# A nanobody against a Trifolium F-box protein

The target is an F-box protein from Trifolium, possibly a single domain of it. The site is a stretch of strands and adjoining loops with exposed aromatic, polar and charged side chains.

Target sequence: MKMVETHSTNLSWEILILIAHYLDPKTLAIASCVSKSWLHSMSSDLLWKPILTTHFPSLSSLPSNVSYCRLFALGHGAAMRRRQTPSKPTLSLGDLIFAVSITSNRDSKTIGGSSWSVDTLQEDPPGVFRFCVGFDCDSVAVKNEDFEEVVKVTWNVVVKGWRGVFTLMDCVGKMGFVAGGEEWFSQELPAPGCCSKVVASSVVADMRVGMCSCNESDDGGGKVRVGKISVGILNVDDWRYVGIEDGLRYLQHFLLT

Starting nanobody, 124 residues: QVQLVESGGGLVQPGGSLRLSCAASGFTVEFKSMGWFRQDPGKEREFVAALLGNSGVPAYADSVKGRFTISRDNAKNTLYLQMNNPKPEDTAVYYCARGIGFRDLRLPESYDYWGQGTQVTVSS

Here is the predicted structure of the unmutated complex.
């Protein structure tokens, strides 16, 4: 009878622990399914204490009856849920109003401004969080290639029923008044939490303003007006607008309690 | 008249650092998109980094992300490229450029004015 192999398994247990220090947590979980001896070795507090201390130092100091392996699983699960994107947001486009304003910093005159129920706006292109909006606005400007005016640009999102407001853009920029010209305004958007990745904070609020000739005047006096505006949430790393559902998930972090 | 003048190029050792400057005149950099490109002889200009218009949010090519930093000093009307941990592959002529408007800033055709360039050589 070789009871010594049970004793030799205890010596092998020390070798298993040495090997386990070079394994990642997923590999450790797989290895723990090999045998009862491996399960005991791979679940050891001796093994998991340094792993927990490295990955979740605040958890390693808690006075607890819970094993370090379980504490790691809890911390890892919470971190993964933090990063998990739901398949569908609870917020819909029909819940939202966009309010846009462009005003001259010089005389506070409105250059363009309106609000819309978001579900009435044209997605451009379809399926992304970017919308074309039309303006009924006063035309003001004389064509001047070297003239630029300092403007204040705002874009707010409102939950219908005034249940929430979030500012996507509140910035200062310059605007030229040349027919066919375009101006672009952007603002860095906040990350949706304390544990978000740097990549998740690479999004900007985006507004493009197109100028066109005022065709209500027959004198050819060089008046222009805001012809078309688009607003959206742009990822600057890949130069793509976020999808509708990702945009809604982003906004619900700030609009819903 | 719009002018862009690059400076600060030269020889740098791998793992060192170098800062490029682009002095602008004839316009204000604060509210314009601005970019850095680089070019090997016989090849097309390659995107390096850009600042988005009024916000100054940076965008980087994958090959330089984490090593290079684009910035501007509005008081000096100057664009910068801080090149940390340069590699021999970063050897090129570096150009600064002014963006036309809303365009994909990774594309050279999105820029209407270019500097004369400054040579950066990373020793091997």
């Amino acid at each position: 009878m070789k009871m010594v192999e049970t004793h030799s398994t205890n010596l092998s247990w020390e070798i298993l622990i040495l090997i386990a220090h070079y394994l990642d947590p997923k590999t450790l979980a797989i290895a723990s399914c090999v045998s009862k001896s491996w399960l005991h070795s791979m679940s050891s507090d001796l093994l998991w204490k340094p792993i927990l201390t490295t990955h979740f130092p605040s958890l390693s100091s808690l006075p607890s009856n819970v094993s370090y392996c379980r504490l790691f699983a809890l911390g890892h699960g919470a971190a993964m849920r933090r990063r998990q994107t739901p398949s569908k947001p609870t917020l819909s486009l029909g819940d939202l109003i966009f309010a846009v304003s462009i005003t001259s910093n010089r005389d506070s005159k409105t250059i363009g401004g309106s609000s819309w129920s978001v579900d009435t706006l044209q997605e451009d292109p379809p399926g992304v969080f970017r919308f074309c909006v039309g303006f009924d606005c006063d035309s003001v400007a004389v064509k001047n290639e070297d003239f630029e005016e300092v403007v204040k640009v705002t874009w707010n999102v409102v939950v219908k029923g005034w249940r929430g407001v979030f500012t996507l853009m509140d910035c200062v920029g310059k605007m030229g008044f040349v027919a066919g010209g375009e101006e672009w305004f952007s603002q860095e958007l906040p990350a949706p939490g304390c544990c978000s990745k740097v990549v998740a904070s690479s999004v900007v609020a985006d507004m493009r303003v197109g100028m066109c000739s005022c065709n209500e005047s027959d004198d050819g006096g060089g008046k222009v007006r805001v012809g078309k505006i688009s607003v959206g949430i742009l990822n600057v790393d890949d130069w793509r607008y976020v999808g509708i559902e990702d945009g809604l998930r982003y906004l619900q972090h700030f609009l819903l309690t | 008249q719009v002018q862009l003048v690059e400076s600060g190029g030269g020889l740098v050792q791998p793992g060192g650092s170098l800062r490029l400057s682009c002095a602008a005149s004839g316009f204000t950099v604060e509210f314009k998109s601005m970019g850095w490109f680089r070019q090997d002889p016989g090849k097309e200009r390659e995107f390096v980094a850009a600042l988005l218009g009024n916000s100054g949010v940076p965008a980087y090519a994958d090959s330089v992300k984490g090593r290079f930093t684009i910035s501007r000093d509005n008081a000096k009307n100057t664009l910068y490229l801080q090149m940390n941990n340069p590699k021999p592959e970063d050897t090129a002529v570096y150009y600064c450029a002014r963006g036309i408007g809303f365009r994909d800033l990774r594309l050279p055709e999105s820029y209407d004015y270019w500097g004369q360039g400054t040579q950066v050589t990373v020793s091997s």

Numbering is sequential along each chain and follows no antibody scheme. All structures and binding outcomes here are computed predictions, not measurements. Each trial modifies the parent sequence, the best design so far, and is compared with it.

## CDR2 and CDR3 around the target's tryptophans

Trial 1 makes R106->E in CDR3, where the arginine grazes the target's D238 and W239. The variant ranks far lower, with no reliable placement on the target. A carboxylate here would face the target's acidic D237 and D238, so repulsion is a plausible cause.

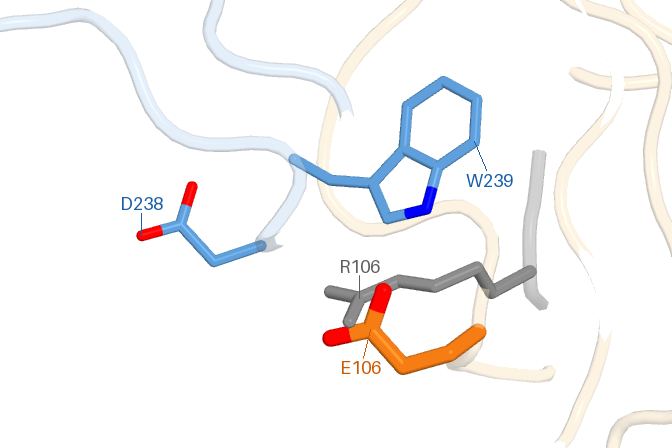
R106->E beside target D238 and W239, with the old side chain gray, the new one orange and target residues blue. These views use one predicted model apiece and draw its polar contacts as dashes; a bond that most other predictions lack is treated as absent in the text.

Trial 2 combines T28->V + L52->R + P58->L. In CDR2, L52 rests on the target's W184, V204, V236 and W239, while P58 skims target V236; T28 in CDR1 brushes target K174. The modelled interface deteriorates sharply, and no convincing complex forms. Burying a charge in the leucine's hydrophobic pocket is the obvious suspect, though it is not tested alone.

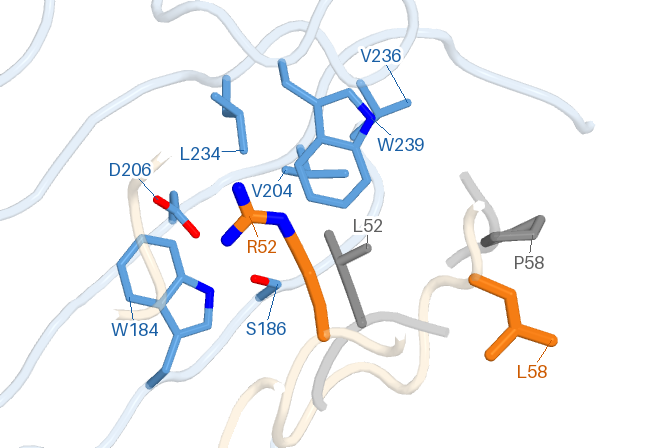
L52->R + P58->L near target W184, V204, V236 and W239.

In trial 3, L105->V shortens a CDR3 side chain lying against the target's W184 and W239. The ranking is essentially unchanged, and the leucine stays. Valine keeps only W239, and binder L52 loses target V204, suggesting that these lost contacts contribute little.

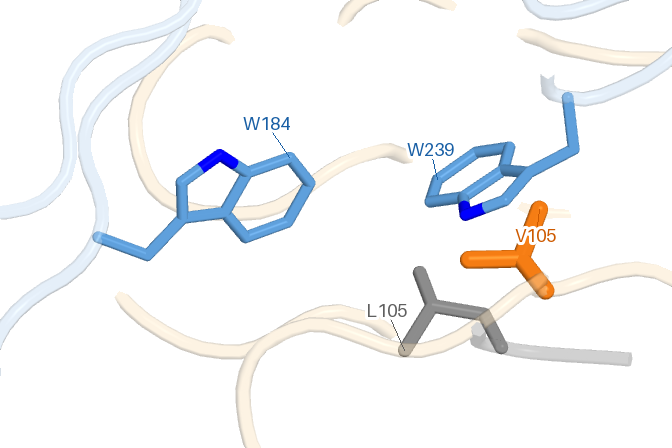
L105->V with target W184 and W239.

S55->Y, in trial 4, replaces a CDR2 serine that sits against target S186 and hydrogen-bonds to it. This ranks far lower and leaves the nanobody without a settled position. A ring probably cannot fit where a small hydroxyl approaches the strand so closely.

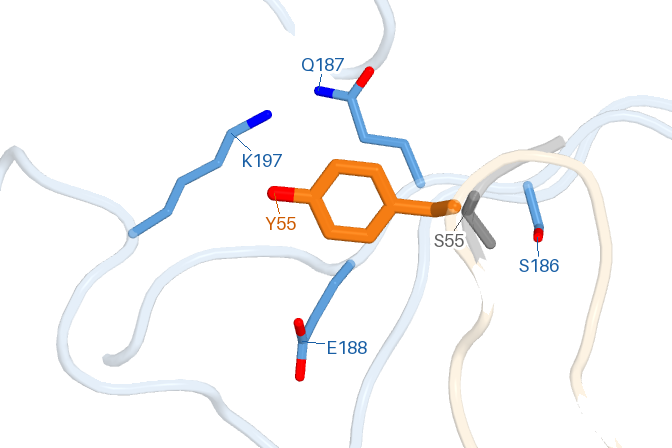
S55->Y beside target S186, Q187 and E188.

Trial 5 introduces G53->S + D104->R + L105->A. G53 lightly touches target W184, D104 lies on target W239, and L105 contacts both. The result ranks far below the parent sequence, with no dependable binding mode. Lost packing, reversed charge or crowding could each contribute.

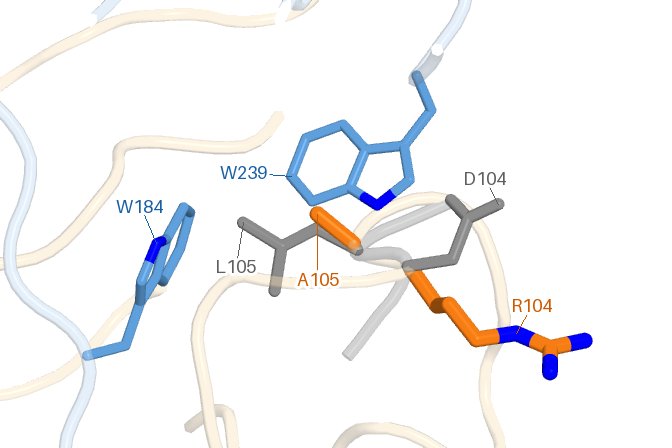
D104->R + L105->A laid onto the earlier design's pose, with target W184 and W239.

## CDR1 beside the target's K174

Trial 6 makes F31->M, replacing a ring that lies across the target's V172, G173 and K174. The modelled interface improves, and this becomes the parent sequence. The nanobody shifts, bringing M31 against target E148, K174 and M175. Binder T28 now hydrogen-bonds to E148, and binder E30 rests on K174. In CDR2, L52 gives up target V204 and V236 but gains a backbone hydrogen bond to target S186, while N54 loses its bond to that serine's backbone. The flexible methionine may let CDR1 settle in a way the rigid ring does not.

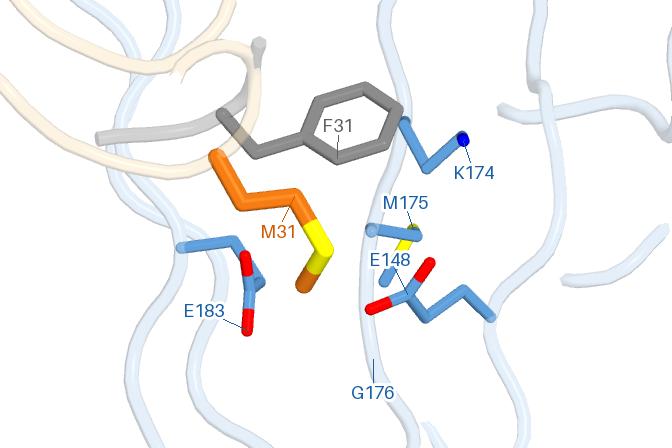
F31->M with the old binder laid onto the new pose, near target E148, K174 and M175.

Trial 7 tests E30->T at the glutamate now resting on target K174. It ranks lower. Threonine scarcely reaches the lysine, and binder S55 gains a hydrogen bond to target S186 as L52 loses one. The longer, acidic side chain probably suits the lysine better, although no salt bridge is modelled.

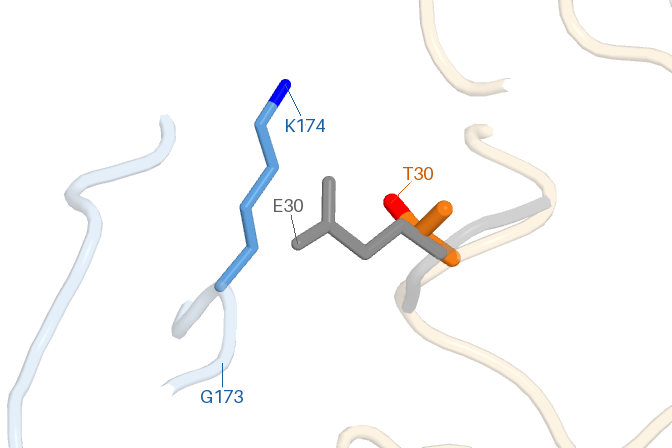
E30->T beside target G173 and K174.

## The strand from W184 to E188 and its surroundings

Trial 8 brings together L52->R + D104->K + R106->W. L52 contacts target W184, W239 and S186, and D104 packs and hydrogen-bonds with W239. R106 lies on target D238 and W239 and bonds to the D237 backbone. The ranking falls steeply, and no trustworthy complex emerges. Arginine at 52 is again suspect, but both CDR3 contacts are disturbed too.

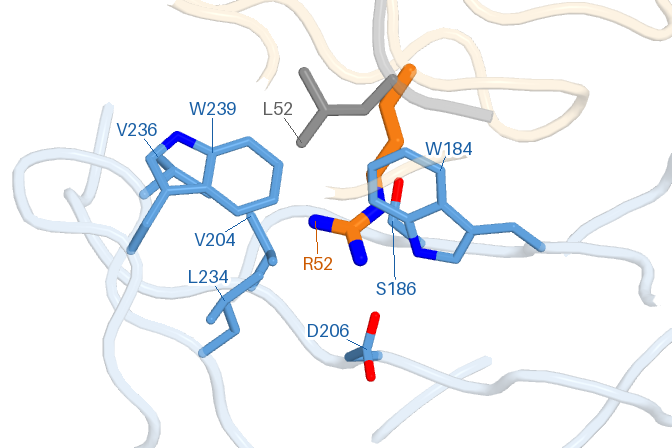
L52->R laid onto the earlier design's pose, among target W184, S186, V204 and W239.

Trial 9 is L52->V + S55->M + R106->M. L52 and R106 have the contacts just described, while S55 touches target C171 and bonds to the target's S186 backbone. This too ranks far lower, without a credible placement. Removing the hydrogen-bonding side chains at 55 and 106 may matter, as may the shorter reach at 52.

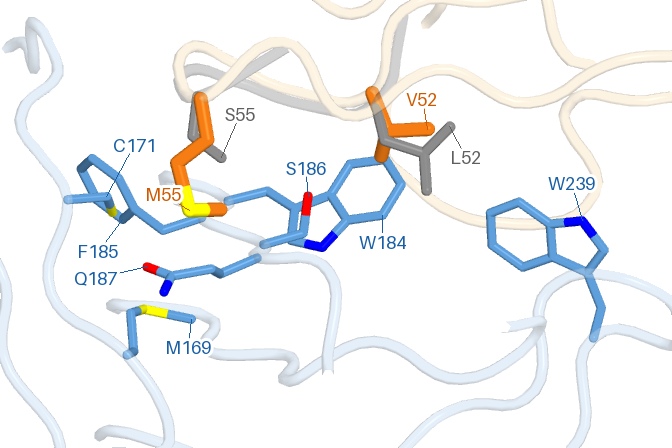
L52->V + S55->M laid onto the earlier design's pose, near target C171, W184, S186 and W239.

In trial 10 the substitutions are S33->T + V57->M + P58->L. S33 in CDR1 grazes target W184, V57 lies along target S186, Q187 and E188, and P58 just reaches E188. The modelled interface deteriorates severely, leaving no well-defined complex. All three add bulk, and losing proline may loosen CDR2, but their effects cannot be separated.

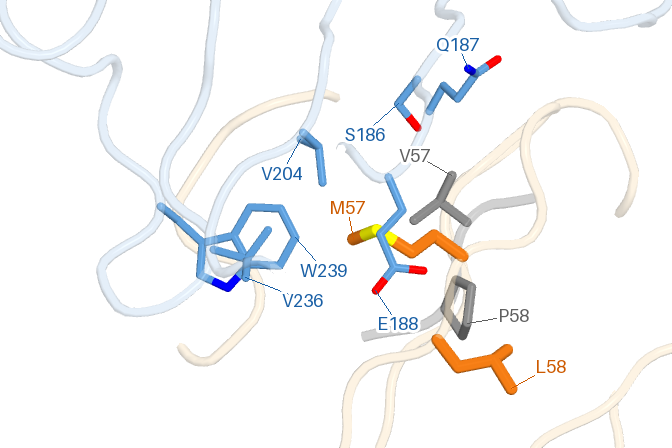
V57->M + P58->L along target S186, Q187 and E188.

Trial 11 makes M31->Y + V57->L + F102->E. M31 sits on target E148, K174 and M175, and V57 on the S186 to E188 stretch. F102 in CDR3 packs among target W184, R208, L234, W239 and Y241. The combination ranks lower. The nanobody shifts, Y31 returns to the old phenylalanine's patch, and L57 keeps only E188. E102 forms a salt bridge with target R130 and a hydrogen bond to Y241, but lies near the like-charged target D206. These new polar bonds apparently do not offset the other changes.

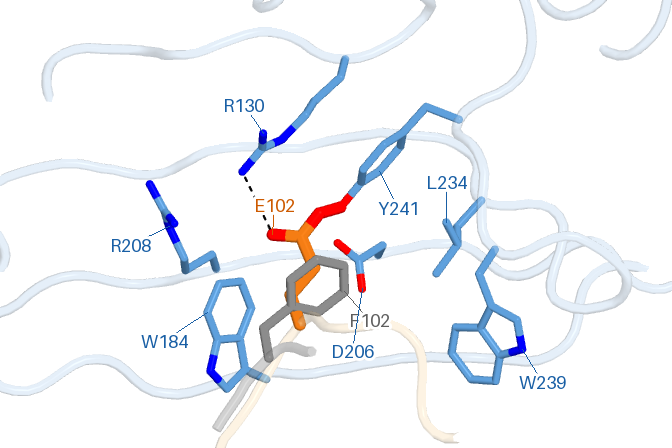
F102->E among target R130, W184, D206 and Y241.

G53->D, in trial 12, adds a side chain where glycine only brushes target W184. The design ranks much lower. Aspartate packs on the tryptophan, but CDR1 loses its contacts from T28 and M31 to target E148, and from M31 to target M175. A charged group against the ring may push the nanobody off its seat.

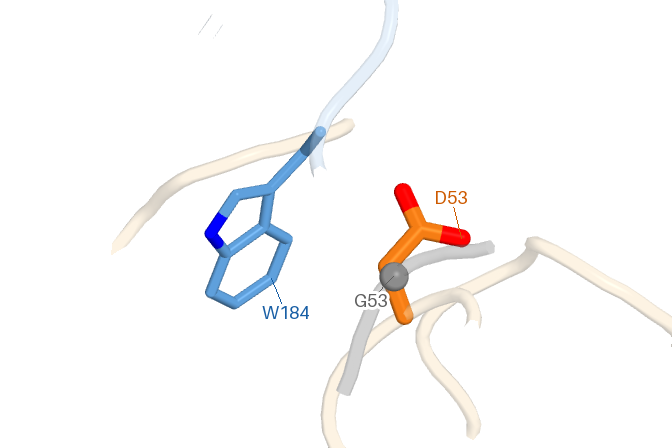
G53->D beside target W184.

Trial 13 tries S33->F, at another small residue at the edge of target W184. It ranks far below the parent sequence, with no consistent docking. There is probably too little room for a ring between the loop and the tryptophan.

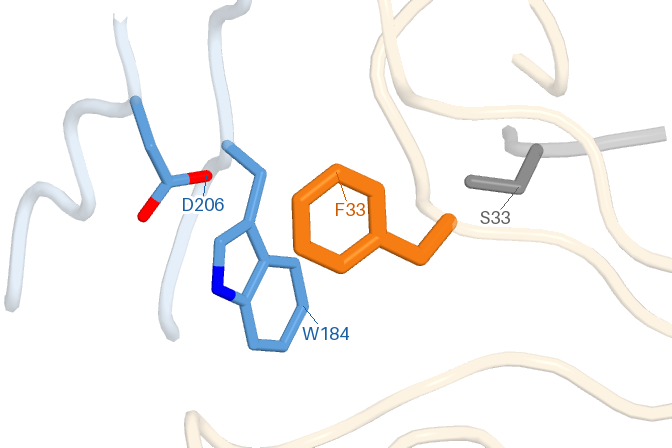
S33->F near target W184 and D206.

Trial 14 makes V57->F, where valine follows target S186, Q187 and E188. The modelled interface deteriorates markedly. The ring keeps E188 and reaches target S202, V204 and V236, yet binder T28, E30 and M31 lose target E148, K174 and M175 respectively. Extra bulk here seems to buy local packing at CDR1's expense.

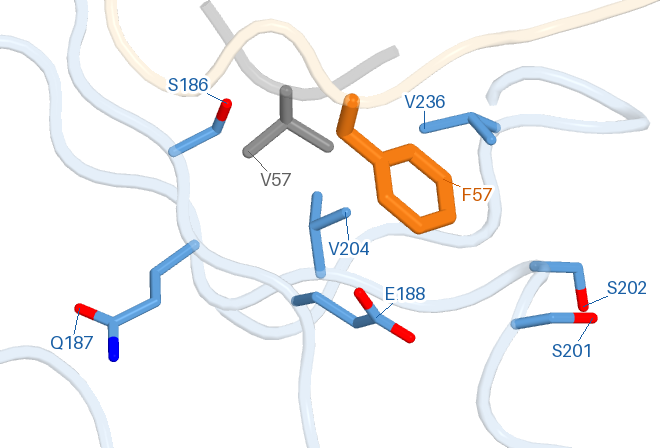
V57->F near target E188, S202, V204 and V236.

## The loops facing the target's W239

Trial 15 changes CDR3 with R103->E + D104->N + L107->P. R103 skims target W239, D104 packs and hydrogen-bonds with it, and L107 has no persistent target contact. The ranking hardly moves, so the parent sequence stays. E103 grazes target R208 and W239, P107 makes no lasting contact, and N104 keeps the packing without the hydrogen bond. Binder F102 trades target L234 and W239 for E182 and E183. In this combination, at least, the charges at 103 and 104 appear dispensable.

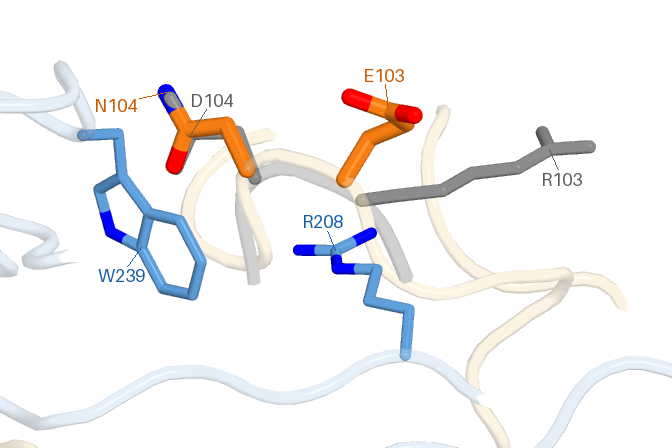
R103->E + D104->N near target R208 and W239.

Trial 16 combines L52->M + G53->A + I100->V. L52 lies on target W184 and W239 and bonds through its backbone to target S186. G53 brushes W184, and I100 makes no sustained target contact. The variant ranks higher and is carried forward. M52 packs on S186 and W239, A53 lightly touches W184 and S186, and V100 remains out of contact. Binder N54 gains packing on target G173, A59 on W239 and R103 on W184, while N54 loses hydrogen bonds to target E183 and W184, and S55 leaves target C171. A flexible hydrophobic chain beside a small methyl group may seat CDR2 better, but no single substitution can take the credit.

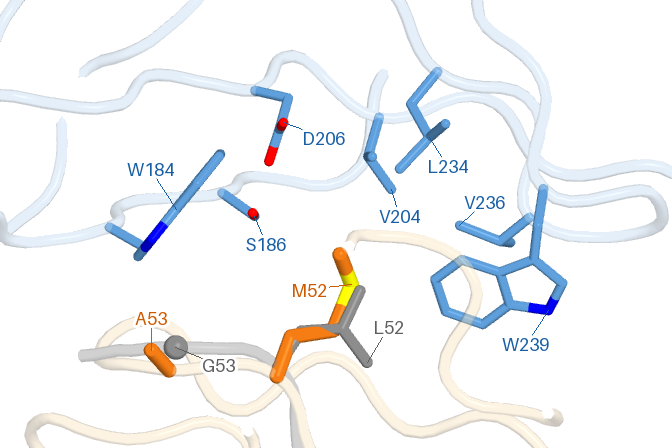
L52->M + G53->A near target W184, S186 and W239.

## The whole interface

The best design comes from trial 16 and carries F31->M + L52->M + G53->A + I100->V. It ranks far higher than the start, and its interface is predicted with confidence.

Its sequence: QVQLVESGGGLVQPGGSLRLSCAASGFTVEMKSMGWFRQDPGKEREFVAALMANSGVPAYADSVKGRFTISRDNAKNTLYLQMNNPKPEDTAVYYCARGVGFRDLRLPESYDYWGQGTQVTVSS

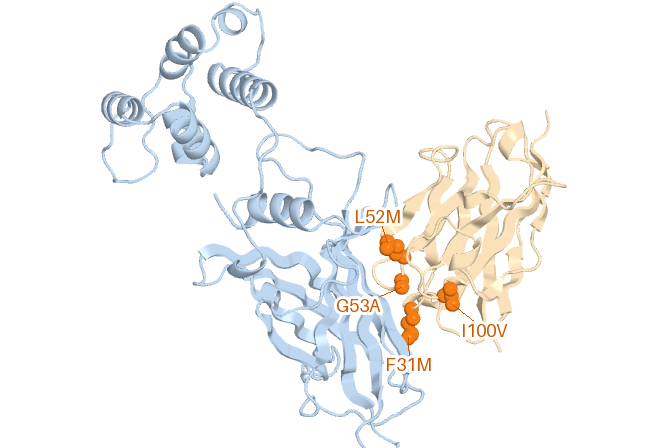
The whole final complex, with the target pale blue, the binder pale orange and side chains that differ from the start as orange spheres.

The predictions favor a binder that holds three areas together. At the target's E148, K174 and M175, they favor methionine over an aromatic ring at binder position 31, glutamate over threonine at 30, and a hydrogen bond from T28.

Along the target's W184 to E188 strand, they favor compact side chains: serine at 33 and 55, glycine or alanine at 53, and valine at 57, with N54 bonding to the target backbone. Binder R103 ends up packing on W184 and forming a salt bridge with target D206, though its charge seemed dispensable in an earlier design.

Target W239 gathers binder positions 52, 59 and 104 to 106. The predictions favor methionine or leucine at 52, leucine or valine at 105, and arginine at 106 beside the acidic loop.

The clearest things to avoid are rings at 33, 55 and 57 and acids at 53 and 106. Positive charges at 52 and 104 also accompany large predicted losses, but are tested only alongside other substitutions.